The target was a transposase from Acetobacteraceae, possibly a single domain of it.

Target sequence: MGHNYAKPLTSGQKMERLLGRIPPSWHVVMERLAGDAMWRALAHAPGQNGAWSDPHPDPADALEDSWRRNRTVAV

Starting antibody Fv: VH: QVQLVQSGAEVKKPGASVKVSCKAFGYTFTSYYLHWVRQAPGQGLEWVGWIKPSRGYTWYAQKFQGRVTMTRDTSISTAYMELSRLRSDDTAVYYCARELAADVGIYAMGYWGQGTMVTVSS VL: DIQMTQSPSSVSASVGDRVTIACRASQSVKKELNWYQQRPGKAPQLLIYAASDLHSGVPSRFSGSGSGTDFTLTINSLQPEDFATYYCQQDYLIPVTFGGGTKLEIK

Here is the predicted structure of the unmutated complex.
Amino acid sequence: MGHNYAKPLTSGQKMERLLGRIPPSWHVVMERLAGDAMWRALAHAPGQNGAWSDPHPDPADALEDSWRRNRTVAV
Amino acid sequence: QVQLVQSGAEVKKPGASVKVSCKAFGYTFTSYYLHWVRQAPGQGLEWVGWIKPSRGYTWYAQKFQGRVTMTRDTSISTAYMELSRLRSDDTAVYYCARELAADVGIYAMGYWGQGTMVTVSS
Amino acid sequence: DIQMTQSPSSVSASVGDRVTIACRASQSVKKELNWYQQRPGKAPQLLIYAASDLHSGVPSRFSGSGSGTDFTLTINSLQPEDFATYYCQQDYLIPVTFGGGTKLEIK
């Protein structure tokens, strides 16, 4: 039997959790991609380039993707 | 029921490479990060890295940079870890592990493969 | 990297005892701290995630507490199946790091 977590999070709930985890000193950029409802996000520590997310329809998922890629100890 | 089934034990000589597989059952393979963790005999757990199977994005612990490659074949729901230029201190059980959920902030390793013993001896 | 230090490295206890295991992070990991149990010859199994949340099927005699840098796993009323090695692990920053483990042995 697979793990059964709480109900799926709304976009706003996802964003709230991310803001509580991403250090406030980090730079966050959200980009709406031309021609559709897709988003990319970049969250990175000061002094690091960081990796952009893949495109996502939900901006919270884009931000999560970038956070996961970039949540390293500062160089 | 989530299940991760790994390939069998390997015996290798120093300088060789090994490729361990991890076949996923019971869930959407591309939705969850997979981690690779190793454990030398009598020792603790050591993180090797992760892969997100959807597009194959990877992140490797610095100790393994340049020697490890993590890949996947989404058509058979299988992840792979290849370690090259093996040395005796790479002798360990190698585990694959899936994150517990796809929810933001829950990255704990909830489901583990049975482990693959890799022995490197001259 | 965030270093995770467990203490003690081993503990002897009897069935029915209460045991506590400590884990300290070299910098804040907020509540991003997980506990795993590993029985001899088996893969690790998740016990607790997010410092204090019990994984599905884990007996209520297990509990976790702490935030920031200092965390504790408590086992109330030890059972024979609890004799294993316990690992803490932070997943706030990558690389993901584990504590050195605490071996719980029968007295």

The site spanned two arginine-rich helical stretches, K14 to R21 and E64 to R69, and loops carrying Y5, D54 and R71 to V73. Antibody residues are marked HC (heavy chain) or LC (light chain) and numbered sequentially along each chain; unmarked residues are the target's. All structures and binding outcomes here were predicted rather than measured.

## Trial 1: HC 33 and LC 92

With the starting design as the reference, HC Y33->D / LC Y92->I replaced two tyrosines. The first lay against R68; the second touched W67 and hydrogen-bonded to the R21 backbone and, through its own backbone, to R71. The variant was predicted to bind worse. No reliable pose emerged to show which loss mattered.

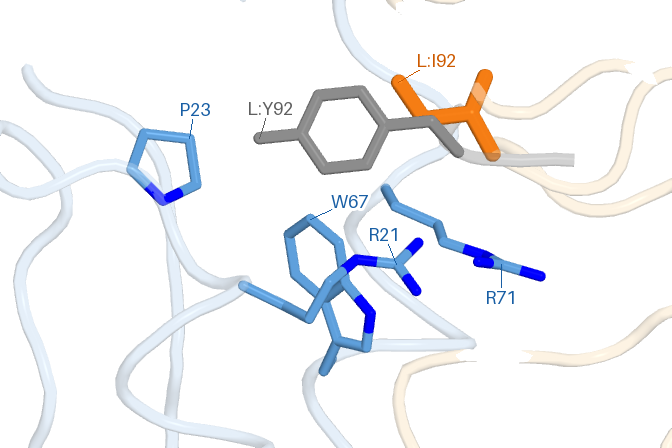
LC Y92->I, with the old side chain gray, the new one orange, and target residues R21, P23, W67 and R71 blue. In every panel, a dashed line is a polar contact in that particular model; the text counts only contacts that most of the models share.

## Trial 2: HC 57 and 104

HC Y57->N / HC V104->L changed a ring resting on R69 and a valine that touched L18 and made a backbone hydrogen bond to R17. The pair was expected to hurt. The complex could not be modelled with confidence, leaving the cause open.

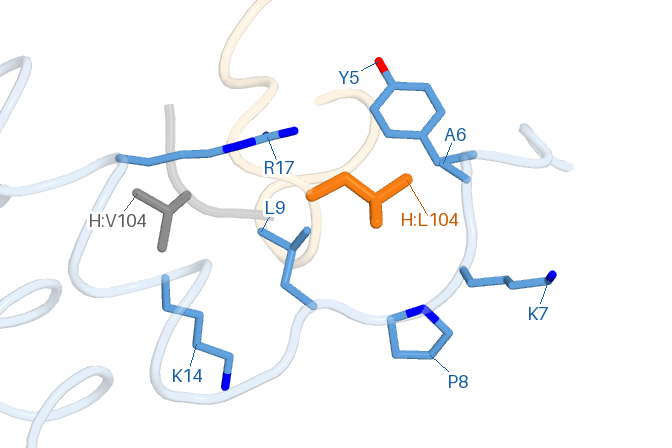
HC V104->L, laid onto the reference pose, near Y5, L9, K14 and R17.

## Trial 3: LC 56 and 92

LC S56->N / LC Y92->V altered a serine with no stable target contact and the tyrosine beside R21 and W67. Predicted binding diminished. There was no dependable pose, but the tyrosine's location made it the likelier cause.

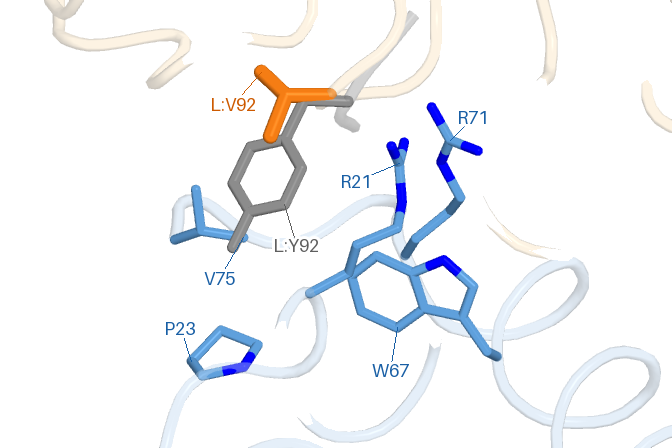
LC Y92->V beside R21, P23, W67 and R71.

## Trial 4: LC 92 and 93

LC Y92->F / LC L93->F removed that tyrosine's hydroxyl and enlarged a leucine lying along R71, T72 and V73. Predicted binding was essentially unchanged, and the reference stayed. LC F92 kept only the backbone bond to R71, while LC F93 touched T72 and V73. New packing of LC I2 on V73 and LC I94 on R69 may have offset the losses.

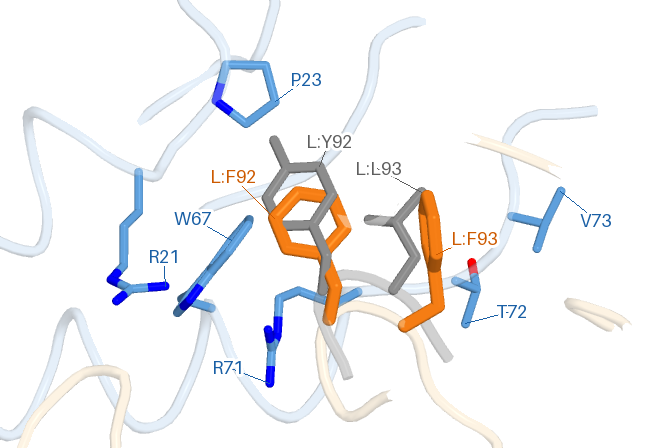
LC Y92->F / LC L93->F with R21, W67, R71, T72 and V73.

## Trial 5: HC 55 and LC 54

HC R55->S / LC L54->Y exchanged an arginine salt-bridged to D54 and a leucine without lasting target contact. The modelled interface improved, and this became the reference. HC S55 hydrogen-bonded to D54, and HC K52 gained salt bridges to D54 and D65, despite approaching the positive R69. The smaller residue plausibly made room for that lysine. LC Y54 formed no steady contact, though its contribution was not tested separately.

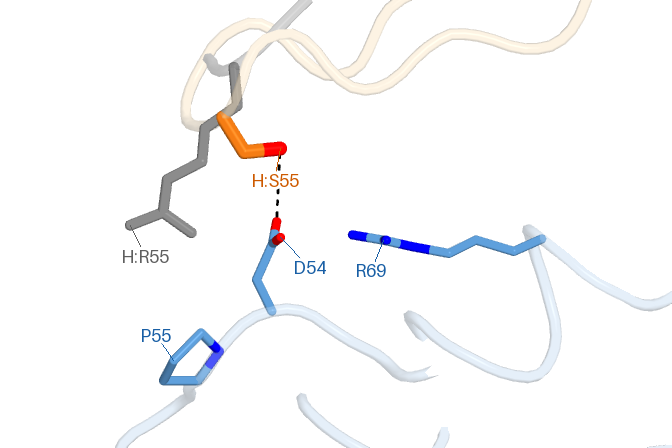
HC R55->S near D54, P55 and R69.

## Trial 6: HC 55 and 104

HC S55->N / HC V104->A changed the serine bonded to D54 and shortened a valine now nestled among K14, R17, L18 and E64. Together they were predicted to diminish binding. HC N55 still bonded to D54, whereas HC A104 touched A6 instead of the helices, suggesting that lost packing was the cost.

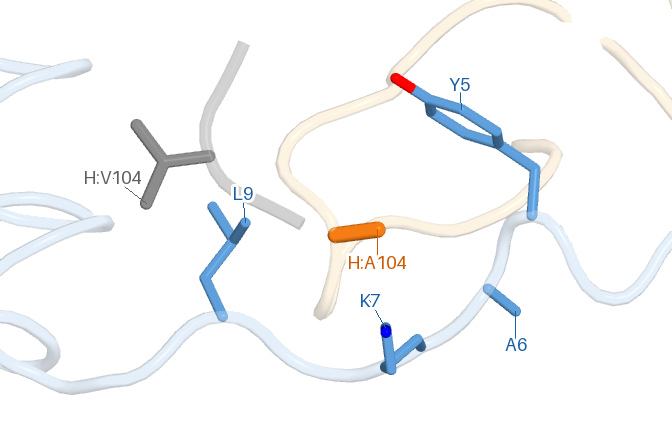
HC V104->A near Y5, A6, K7 and L9, with the old binder laid onto the new pose.

## Trial 7: LC 96

LC V96->E put an acid at a CDR-L3 position that had no consistent target contact. The variant was predicted to bind better and became the reference. LC E96 formed a salt bridge with R71, while HC W50 gained packing on R68 and the HC G105 backbone bonded to E64. The likely benefit was a countercharge for an arginine already held by packing and backbone hydrogen bonds.

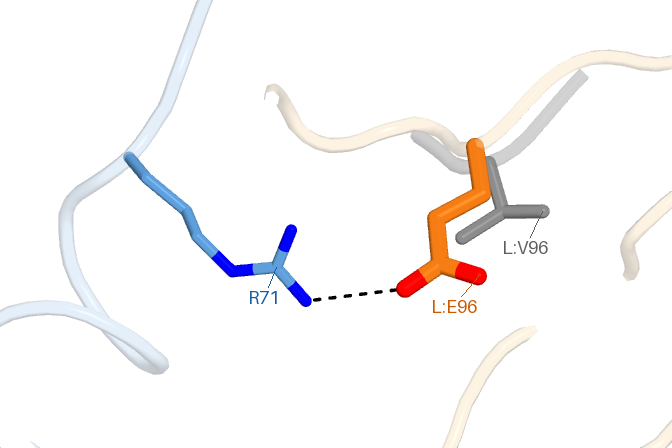
LC V96->E beside R71.

## Trial 8: HC 104 and LC 53

HC V104->T / LC D53->T replaced the valine against K14, L18 and E64 and an aspartate that grazed H3. The modelled interface was about as good as before, so neither substitution was kept. HC T104 touched K7, and HC G105 lost its bond to E64. HC D103 may have compensated through a backbone bond to L9 and a salt bridge to K14, although it also neared the negative D61.

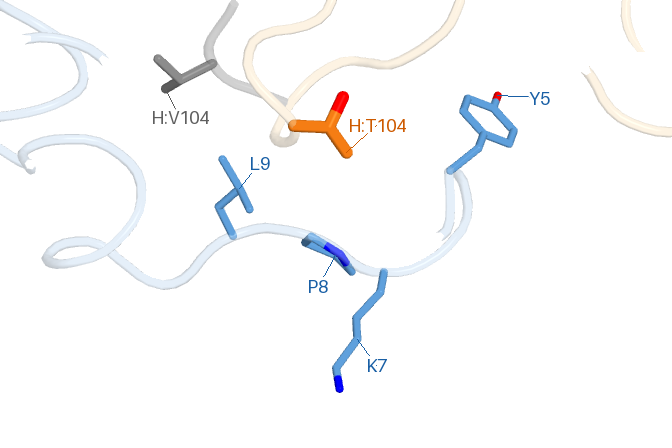
HC V104->T near Y5, K7, P8 and L9, with the old binder laid onto the new pose.

## Trial 9: HC 33 and 99

HC Y33->L / HC E99->R altered two partners of R68, the ring against it and the acid paired with it. Predicted binding was far worse. No trustworthy pose resulted, but turning a salt bridge into a meeting of two arginines would plausibly repel the target, and losing the ring may have added to that.

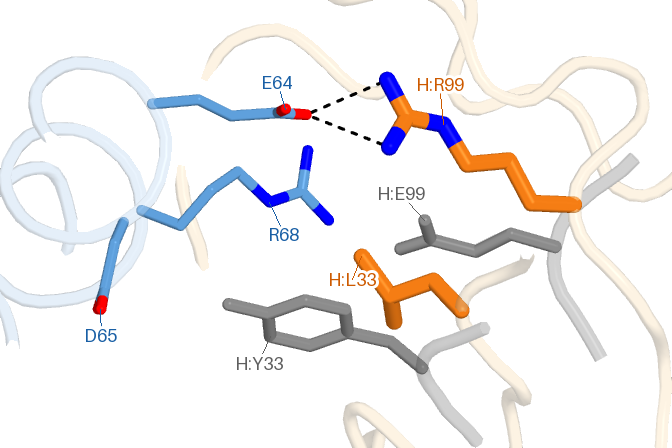
HC Y33->L / HC E99->R near E64, D65 and R68.

## Trial 10: HC 33 and LC 92

HC Y33->F / LC Y92->N revisited the tyrosine on R68 and the one contacting R21 and W67. The modelled interface deteriorated. HC F33 still lay against R68, but LC N92 retained only the backbone bond to R71, and HC W50 and HC V104 lost some packing. This pointed toward the LC tyrosine, without excluding a role for the HC hydroxyl.

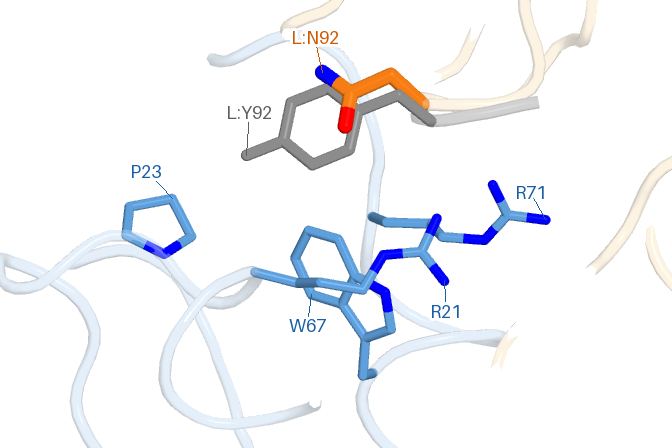
LC Y92->N among R21, P23, W67 and R71.

## Trial 11: HC 57

HC Y57->S removed the CDR-H2 ring that rested on R69. This substitution was expected to hurt. The serine hydrogen-bonded to R69, apparently a poor exchange for a broad aromatic surface against the arginine.

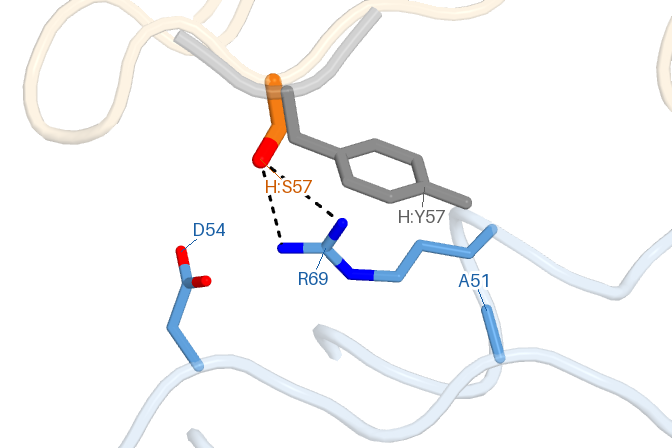
HC Y57->S near A51, D54 and R69.

## Trial 12: HC 57 again

HC Y57->F kept the ring on R69 and removed only its hydroxyl. The variant was predicted to bind worse. HC F57 touched both R69 and A51, and HC Y107 gained contact with W67, so the contacts did not explain the decline.

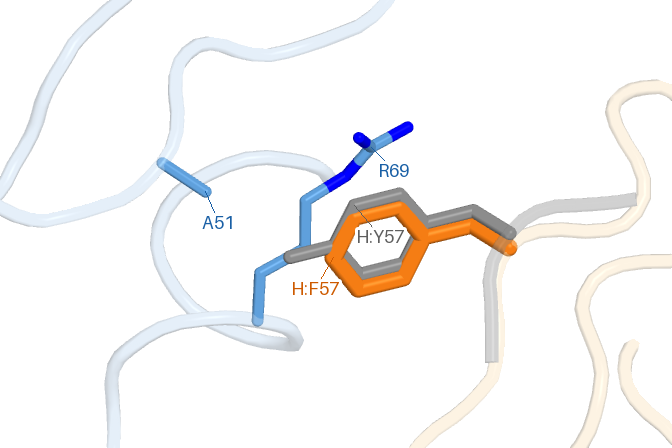
HC Y57->F beside A51 and R69.

## Trial 13: HC 57 and LC 96

HC Y57->S / LC E96->Y replaced the ring on R69 and the acid paired with R71. The combination was predicted to diminish binding. In a shifted pose, HC S57 bonded to D54, D65 and R69, but LC Y96 merely brushed R68 and HC K52 lost its links to D54 and H56. The new hydrogen bonds probably could not repay the lost ring and salt bridges.

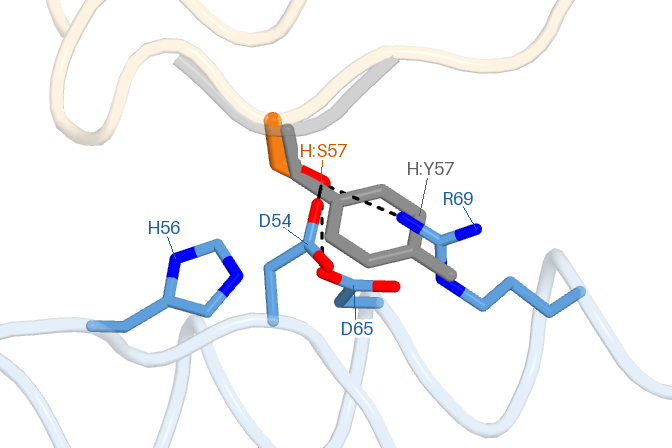
HC Y57->S near D54, H56, D65 and R69, with the old binder laid onto the new pose.

## Trial 14: HC 107 and LC 94

HC Y107->F / LC I94->S changed a tyrosine that hydrogen-bonded to E64 and lay against R68 and R71, and an isoleucine touching R71 and T72. The modelled interface deteriorated sharply. HC F107 stayed among the arginines but lost E64, as did HC V104 and HC G105. LC S94 made backbone bonds to R71 and V73 without the former packing. Either the release of E64 or the missing hydrophobic bulk could have been responsible, or both.

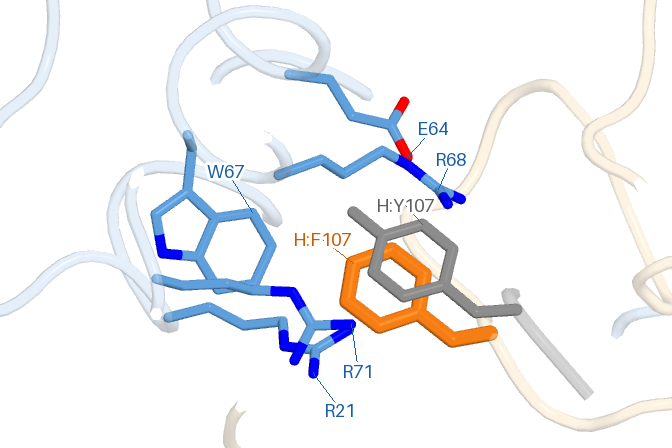
HC Y107->F among R21, E64, W67, R68 and R71.

## Trial 15: HC 55

HC S55->Y put a large ring in place of the serine bonded to D54. It was expected to hurt binding. The tyrosine leaned on D54 and P55, while HC K52 lost its interactions with D54, H56 and D65. As with the original arginine, bulk here seemed to keep the lysine from its partners.

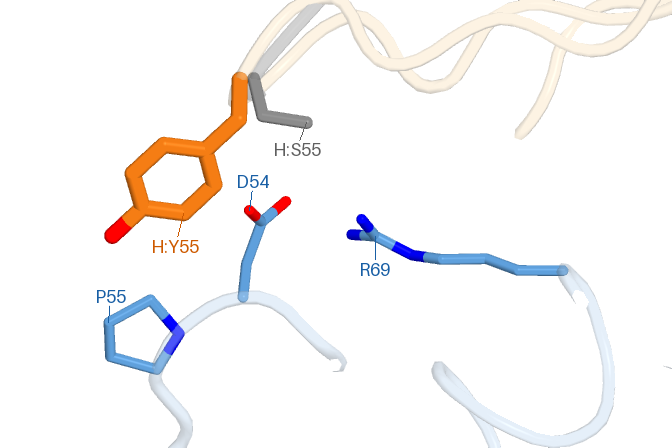
HC S55->Y near D54, P55 and R69.

## The best design and its interface

The best design came from trial 7 and carried HC R55->S / LC L54->Y / LC V96->E. It was predicted to bind far better than the start, with moderate confidence in the modelled interface.

Final sequence: VH: QVQLVQSGAEVKKPGASVKVSCKAFGYTFTSYYLHWVRQAPGQGLEWVGWIKPSSGYTWYAQKFQGRVTMTRDTSISTAYMELSRLRSDDTAVYYCARELAADVGIYAMGYWGQGTMVTVSS VL: DIQMTQSPSSVSASVGDRVTIACRASQSVKKELNWYQQRPGKAPQLLIYAASDYHSGVPSRFSGSGSGTDFTLTINSLQPEDFATYYCQQDYLIPETFGGGTKLEIK

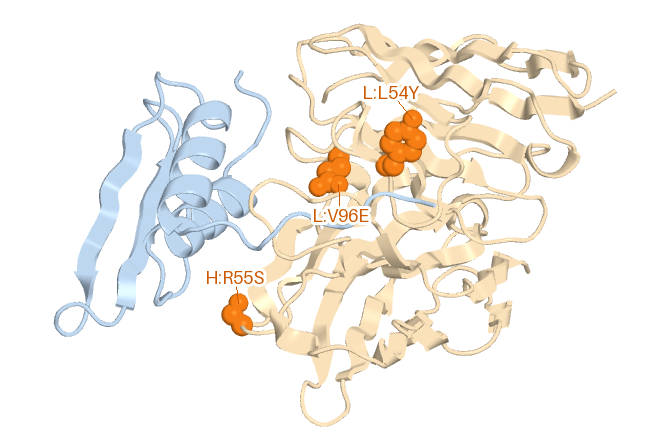
The final complex, with the target pale blue, the binder pale orange and the side chains that differ from the start as orange spheres.

The predictions favored meeting the target's arginines with both acids and aromatic rings. HC E99 paired with R68, LC E96 with R71 and LC E32 with R21, while tyrosines at HC 33, 57 and 107 supplied packing, the last also bonding to E64. At HC 57, neither serine nor phenylalanine matched tyrosine. The models also preferred a small serine at HC 55, apparently letting HC K52 reach D54 and D65.

Evidence from paired substitutions, and so less certain, favored a ring at LC 92, hydrophobic bulk at LC 94 and a compact branched residue, valine or threonine, at HC 104. The predictions argued against positive charge facing R68, crowding beside HC K52, giving up the bonds to E64, and trading interface rings for smaller side chains.